Mutations in a nanobody modelled against a DUF3343 domain-containing protein

The starting design is a 121-residue nanobody (VHH) that meets its target, a DUF3343 domain-containing protein from a Syntrophomonadaceae bacterium, mainly through CDR2 and CDR3. All structures and outcomes here are computed, so every statement about binding is a prediction and none is a measurement. Residues are numbered sequentially along each chain, without an antibody numbering scheme.

Target sequence: MNNQADGDIGSLIKLREYGVVTFMSTSSALKAERVMKAAERTFLVIPTPREISTSCGLSLKVVPEDINEFCQILREGGVDIDGVYHLSKDGRKTEVNRLNV

Starting nanobody sequence: QVQLQESGGGLVQAGGSLRLSCAASGTTLAQGIVGWYRQAPGKEREFVAAIEMTDFEYYADSVKGRFTISRDNAKNTVYLQMNSLKPEDTAVYYCAVYEFDPSDFDPTEYWGQGTQVTVSS

The predicted pose of the binder on its target:
């Protein structure tokens, strides 16, 4: 069940400070999508940002507050995570911080 | 150059149906996030529905169960099927595309010109 208010997808699309969870393969990213949909959590599937120097695959965009919970749910669902990042865009400058979660 | 053209708006009685179309050129809708937004006079633009790259659909609570978003990749077009229309659905409806550029991970947003939907009581 979507928790409504600040979890609506329109707000997430425009968010400029967010988490990115990356995966080893497209099939891992698709599995992650299914796991998180079944857990009724709000996220977006995006192309992996270029500033993240891994594969040019699919990633999950999530609100920063949800990063730890997302990773826990994904790991419990058997999804192999490649990396977890916090991104913040200030004007044209993007800050990327890899997280140890 | 990305261009979006909405069509399918019009005047309809409450309880009726309309199907909006958003045709795109200069981008491939299958590789972005496509959304529908609406703006009634005197109100802020609000989210209606979206479809993302793996075809999962999102809806605002106010339209869930009545509206259906879909995509036809062969025609590079996204649709919004609007059923059980209410006077409160009266608004200009906008198609928006969030295109992800490999050189800039922030999506570039593009908007159509809008199509008027008027639901009479």
């Amino acid at each position: 069940m979507n928790n409504q208010a600040d979890g609506d997808i329109g707000s997430l699309i425009k968010l400029r400070e967010y988490g990115v969870v990356t995966f080893m393969s497209t099939s891992s990213a698709l599995k992650a999508e299914r796991v998180m949909k079944a857990a009724e959590r709000t996220f977006l599937v995006i192309p992996t940002p270029r500033e993240i120097s891994t594969s040019c695959g699919l990633s999950l965009k999530v609100v920063p507050e949800d990063i730890n919970e997302f990773c826990q749910i994904l790991r419990e669902g058997g999804v192999d995570i490649d990396g977890v990042y916090h991104l913040s865009k200030d004007g044209r400058k993007t800050e990327v911080n890899r997280l140890n979660v | 150059q990305v261009q979006l053209q909405e069509s399918g708006g019009g005047l309809v009685q409450a309880g009726g149906s309309l199907r909006l179309s958003c045709a795109a050129s200069g981008t491939t809708l299958a590789q972005g996030i496509v959304g529908w937004y609406r703006q009634a006079p005197g109100k802020e633009r609000e989210f209606v529905a979206a479809i993302e790259m793996t075809d999962f659909e999102y809806y605002a609570d106010s339209v869930k169960g009545r509206f259906t978003i879909s995509r036809d990749n062969a025609k590079n077009t996204v649709y919004l099927q609007m059923n059980s229309l209410k006077p409160e659905d009266t608004a200009v409806y906008y198609c928006a595309v969030y295109e992800f550029d490999p050189s800039d991970f922030d999506p570039t947003e593009y908007w159509g010109q809008g199509t008027q939907v008027t639901v009479s009581s």

CDR2 lies along the target's F43 to P47 segment and the helix bearing L30, E33 and K37. CDR3 reaches from target I13 to the R50 loop and to a surface around R16, Y18, K89 and T94. Nanobody I33, in CDR1, touches target L44, and framework F47 touches target I9. Each variant is made from, and compared with, the best design so far, called the working design.

E52Q, in CDR2, makes the modelled interaction much stronger. The original glutamate rests against target V45 but sits close to the like charge of target E33. Glutamine is similar in size and neutral, and its amide can donate hydrogen bonds as well as accept them. It bonds to the backbone of target F43 and V45 while lying against L44 and V45. The gain probably combines relief of repulsion with a good match to this backbone. The variant becomes the working design.

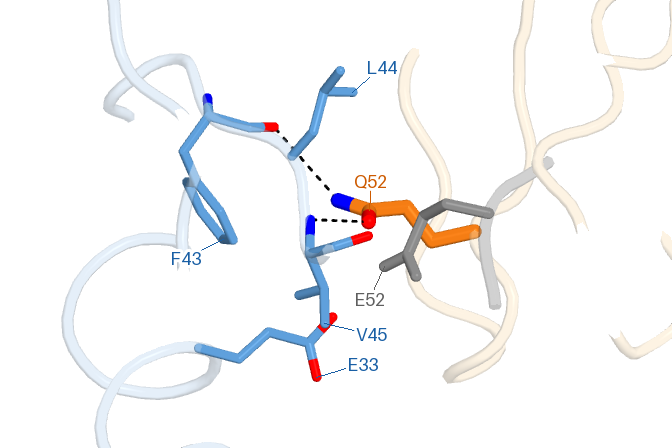
E52Q is shown beside target E33, F43, L44 and V45, with the old side chain gray, the new one orange and target residues blue. Only one of the repeated predictions is pictured each time, with dashes for its possible hydrogen bonds; the description keeps to bonds found in a majority of the models.

With Y58N, also in CDR2, the modelled interaction gets stronger. Tyrosine touches target I9 and hydrogen-bonds to the F43 backbone, whereas the shorter asparagine contacts and hydrogen-bonds to target D6. Nanobody F56 meanwhile gains contact with target F43 and loses it with R34. The new polar partner or the resettling of the loop could account for the benefit. Y58N is carried forward.

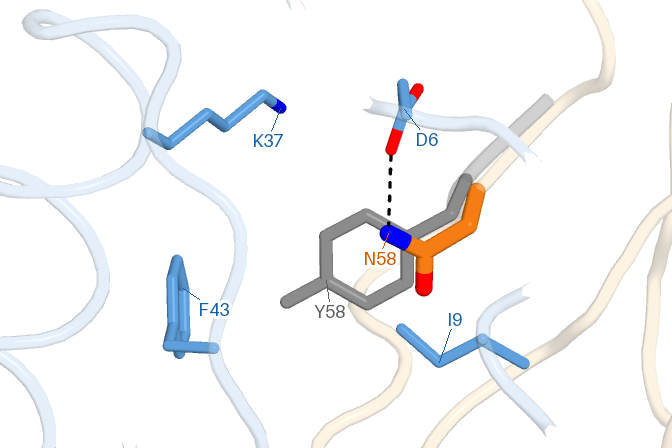
Y58N is shown with target D6, I9, K37 and F43.

The CDR3 pair Y98F/S103D strengthens the modelled interaction. Without the hydroxyl, the ring at 98 keeps its contact with target I13 and adds K14, which nanobody E109 now also touches. At 103, simple contact between serine and target R50 becomes a salt bridge from aspartate. Both changes suit their surroundings chemically, but their contributions cannot be separated. The hydrogen bond from nanobody N58 to target D6 disappears, suggesting that it is not essential. Both mutations join the working design.

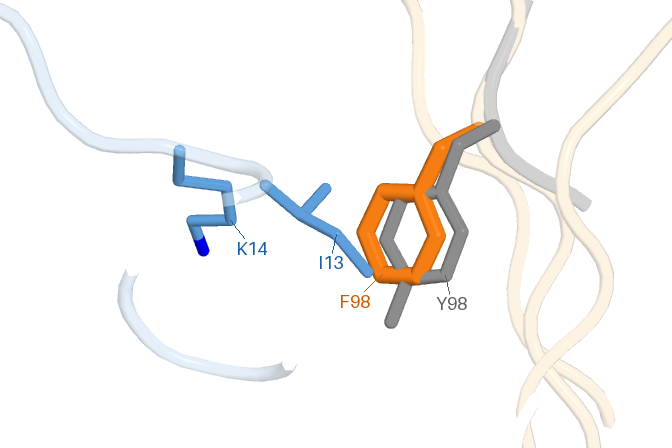
Y98F is shown with target I13 and K14.

I33L, in CDR1, leaves the modelled interaction about the same. Isoleucine touches target L44, while leucine touches I13. Nanobody F100 makes the opposite move, from I13 to L44, so the two side chains appear to trade places over one hydrophobic patch. The working design keeps I33.

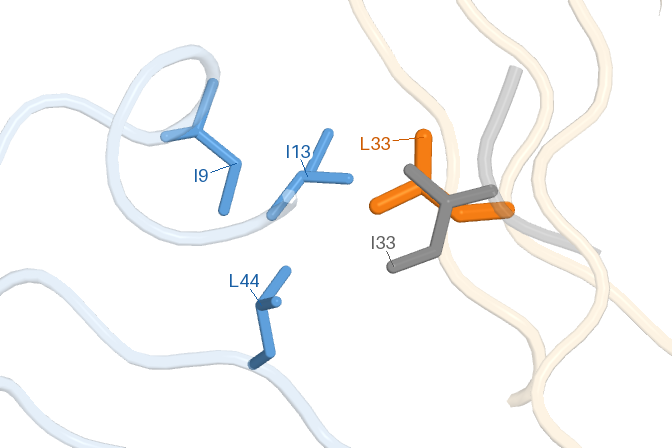
I33L is shown with target I9, I13 and L44.

For M53I, in CDR2, the predicted strength is essentially unchanged. In the working design, methionine only grazes target V45 and L58. Isoleucine makes firmer contact with V45, but this evidently adds little, and the mutation is not kept.

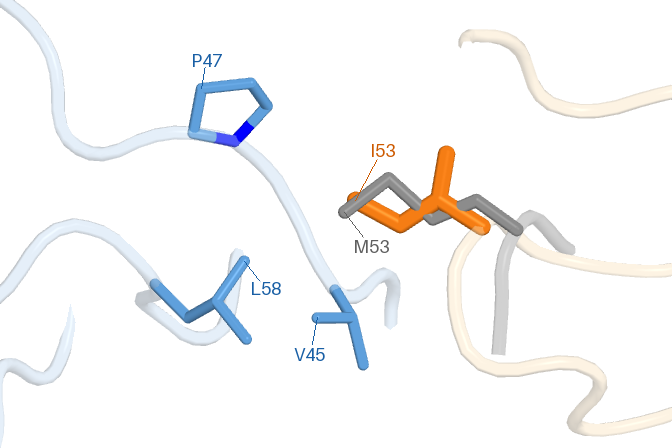
M53I is shown with target V45, P47 and L58.

F105P, in CDR3, weakens the modelled interaction. The phenylalanine ring now lies among target R16, Y18, S88, K89 and T94, where it can cover both an aromatic neighbour and the hydrocarbon stems of long charged side chains. Proline retains only T94, and it also restricts the loop backbone. A new salt bridge from nanobody D104 to target K89 does not make up for the change. F105 stays.

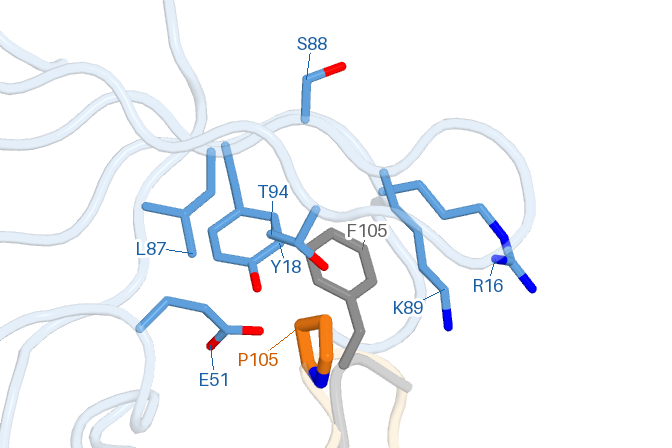
F105P is shown with target R16, Y18, S88, K89 and T94 among its neighbours.

M53I/F56S produces no clear change in the modelled interaction. I53 again meets target V45. At 56, in CDR2, a ring resting on target K37 and F43 gives way to a serine that merely brushes E33 and K37, while the backbone of nanobody E57 gains a hydrogen bond to K37. Since M53I alone is neutral, the ring seems dispensable here, perhaps because that bond compensates. Neither mutation is adopted.

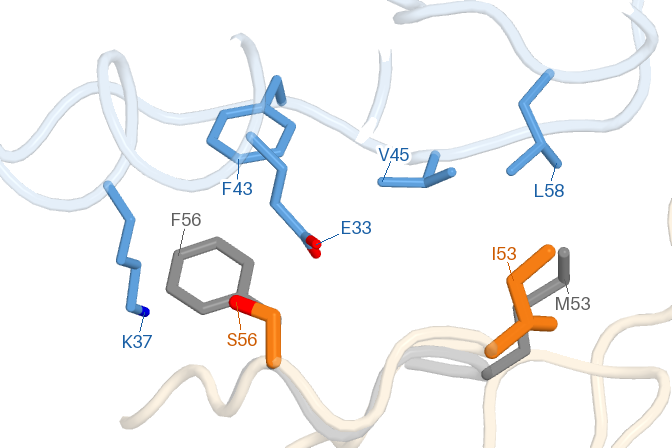
M53I/F56S is shown with target E33, K37, F43, V45 and L58.

The modelled interaction is about as strong with D104T as without it. This CDR3 aspartate pairs with target K89 in the starting design but has no lasting target contact in the working design, and threonine has none either. Its charge therefore seems to matter little at this stage. D104 is retained.

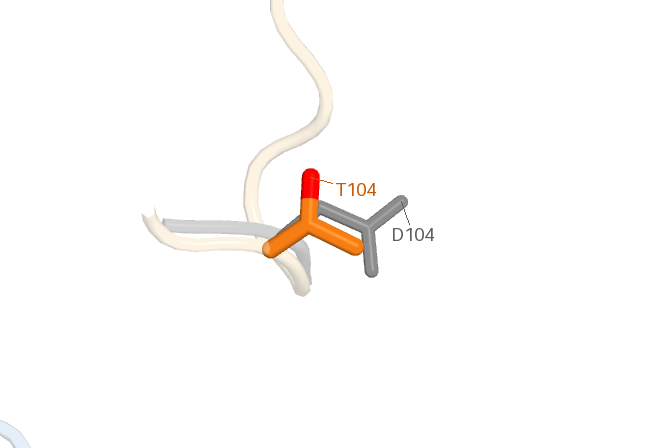
D104T is shown with no target residue near enough to be drawn.

E57T/F105V gives a weaker modelled interaction. Neither glutamate nor threonine at 57 holds a steady contact with the target. Valine at 105 reaches target Y18 and K89 but loses R16, S88 and T94. The smaller side chain at 105 is the likelier cause, although this pair alone cannot establish that. The working design is unchanged.

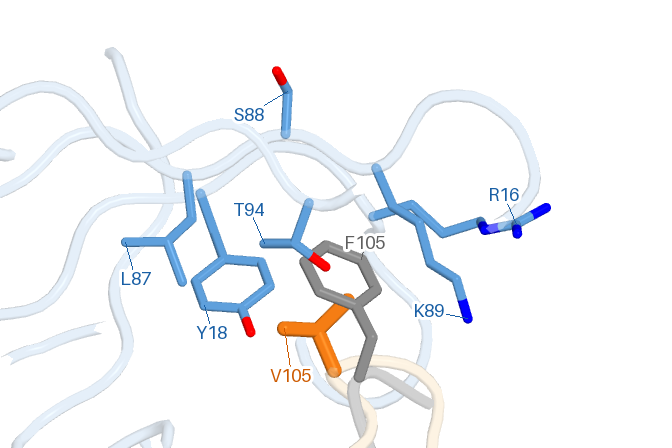
F105V, from E57T/F105V, is shown with target R16, Y18, L87, S88, K89 and T94.

Under F56S/F105V, the modelled interaction also weakens. Serine gives up the ring's hold on target K37 and F43, and valine again reaches only Y18 and K89. Because F56S is tolerated alongside M53I, the evidence points toward position 105. The pair is set aside.

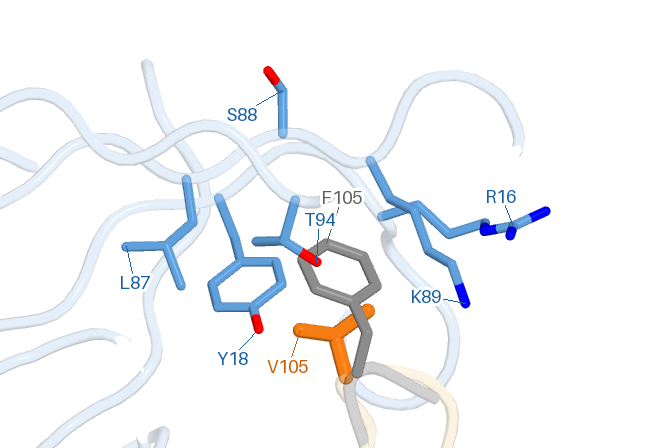
F105V, from F56S/F105V, is shown with target R16, Y18, L87, S88, K89 and T94.

M53I/F105V weakens the modelled interaction as well. I53 touches target V45 as before, and V105 this time contacts K89 and T94. With M53I neutral on its own, this is the clearest evidence against valine at 105. Nanobody D104 and D106 both gain salt bridges to target K89, yet these apparently cannot replace the broad coverage of the ring. Neither mutation is carried forward.

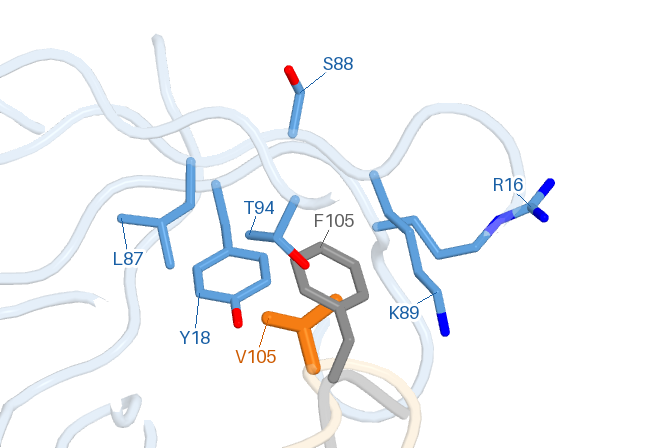
F105V, from M53I/F105V, is shown with target R16, Y18, L87, S88, K89 and T94.

With T54Y, in CDR2, the modelled interaction gets weaker. Threonine fits against target E33 and V45 and hydrogen-bonds to E33. The much longer tyrosine reaches target L30 and L58 instead and loses that bond. A short hydroxyl side chain appears to serve the nearby carboxylate better than a bulky one that finds hydrophobic partners elsewhere. T54 remains.

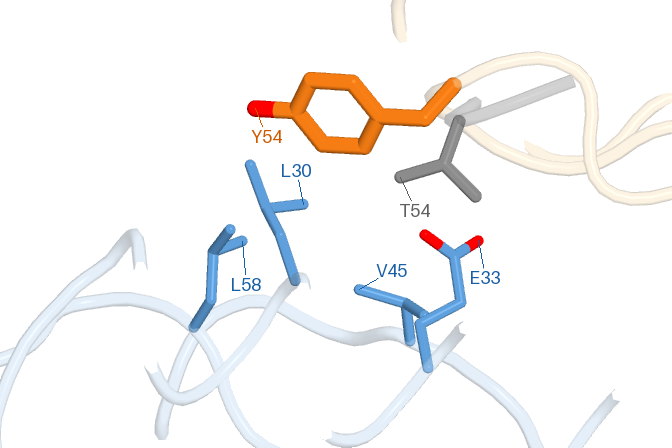
T54Y is shown with target L30, E33, V45 and L58.

The CDR3 pair P102Y/F105Y lowers the predicted strength of the interaction. Y102 preserves proline's contact with target P47 and the backbone-to-backbone hydrogen bond with R50. Y105 keeps target Y18 and T94 and adds L87, but loses R16, S88 and K89. The cost may come from this shifted ring, from losing proline's rigidity, or from both. The working design keeps P102 and F105.

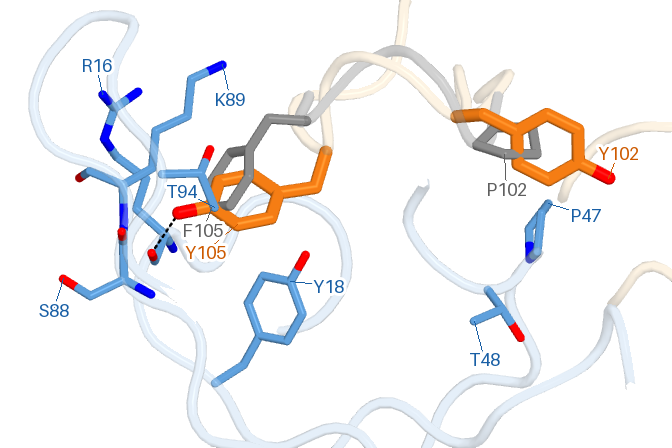
P102Y/F105Y is shown with target R16, Y18, P47, T48, S88, K89 and T94.

F56Y has little effect on the modelled interaction. Tyrosine rests on target K37 and F43 just as phenylalanine does, and its hydroxyl finds no hydrogen-bond partner on the target. Elsewhere, nanobody Y37 gains contact with target G10, while nanobody D61 approaches the like charge of target D6. The mutation is not kept.

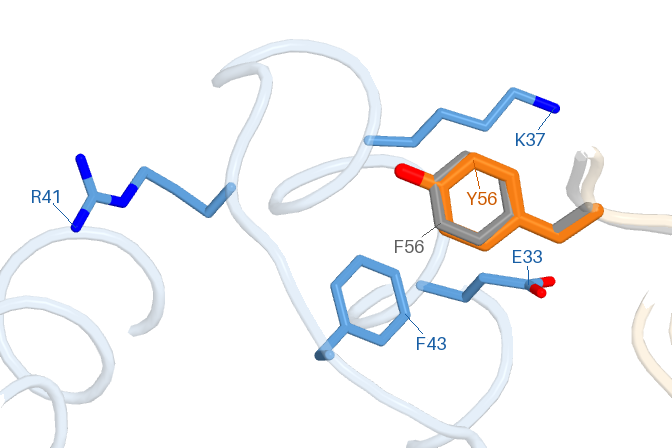
F56Y is shown with target E33, K37, R41 and F43.

F98V makes the modelled interaction weaker. Valine still touches target I13 but falls short of K14. Nanobody F100 also leaves I13, and E109 loses its contact and salt bridge with K14. Some neutral variants lose the contact between F98 and K14 too, so the cost more plausibly reflects wider loosening against this helix once the ring is gone. F98 stays.

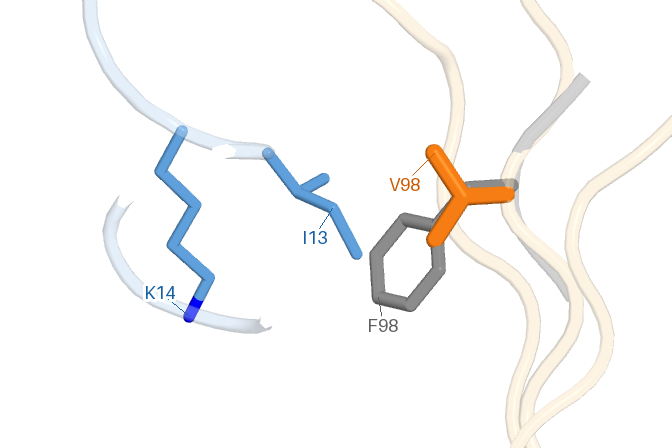
F98V is shown with target I13 and K14.

Q52L results in a weaker modelled interaction. Leucine maintains contact with target L44, but its side chain cannot make glutamine's hydrogen bonds to the F43 and V45 backbone. Since leucine is also uncharged, avoiding repulsion from target E33 seems to be only part of what glutamine offers. Q52 is retained.

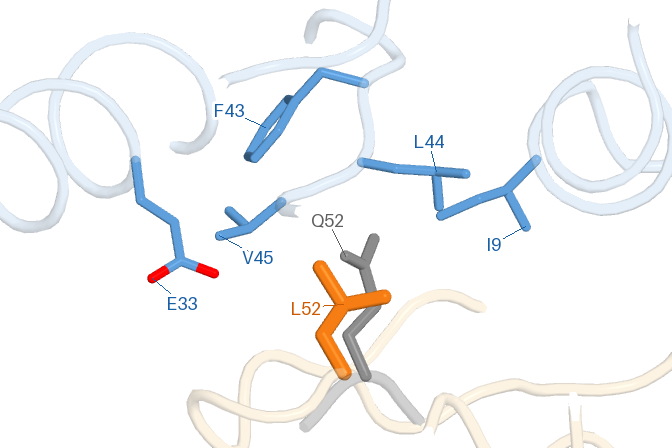
Q52L is shown with target I9, E33, F43, L44 and V45.

The best design overall is E52Q/Y58N/Y98F/S103D. Its modelled interaction is much stronger than that of the starting design, and its interface is predicted with confidence.

Final nanobody sequence: QVQLQESGGGLVQAGGSLRLSCAASGTTLAQGIVGWYRQAPGKEREFVAAIQMTDFENYADSVKGRFTISRDNAKNTVYLQMNSLKPEDTAVYYCAVFEFDPDDFDPTEYWGQGTQVTVSS

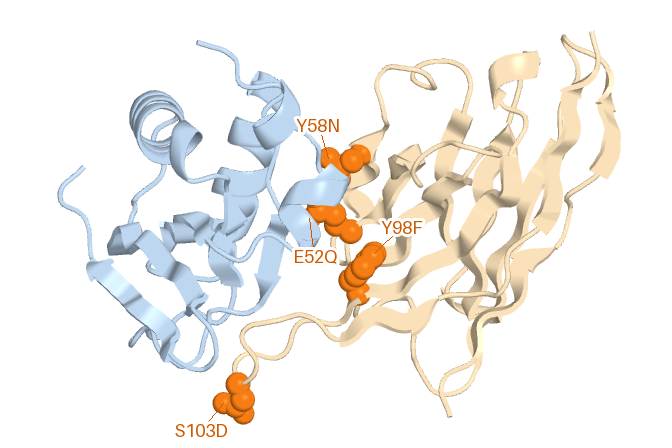
The whole final complex is shown with the target pale blue, the nanobody pale orange and the side chains that differ from the start as orange spheres.

For this target, the predictions favor a neutral amide at nanobody position 52 to bond with the target's F43 and V45 backbone, and a small hydrogen-bond donor at 54 for target E33. They favor phenylalanine at 98, against target I13 and K14, and at 105, across the surface around target Y18 and K89. Asparagine is preferred to tyrosine at 58, where it ends up beside target I9. In the best model, nanobody I33, F47, F100 and P102 supply further hydrophobic contact, while D103, D106 and E109 pair with target R50, R16 and K14, respectively, although these salt bridges are not tested individually. Nanobody positions 33, 53, 56 and 104 tolerate the substitutions tried. The predictions argue against an acidic or purely hydrophobic side chain at 52, a bulky one at 54, and small replacements for the rings at 98 and 105.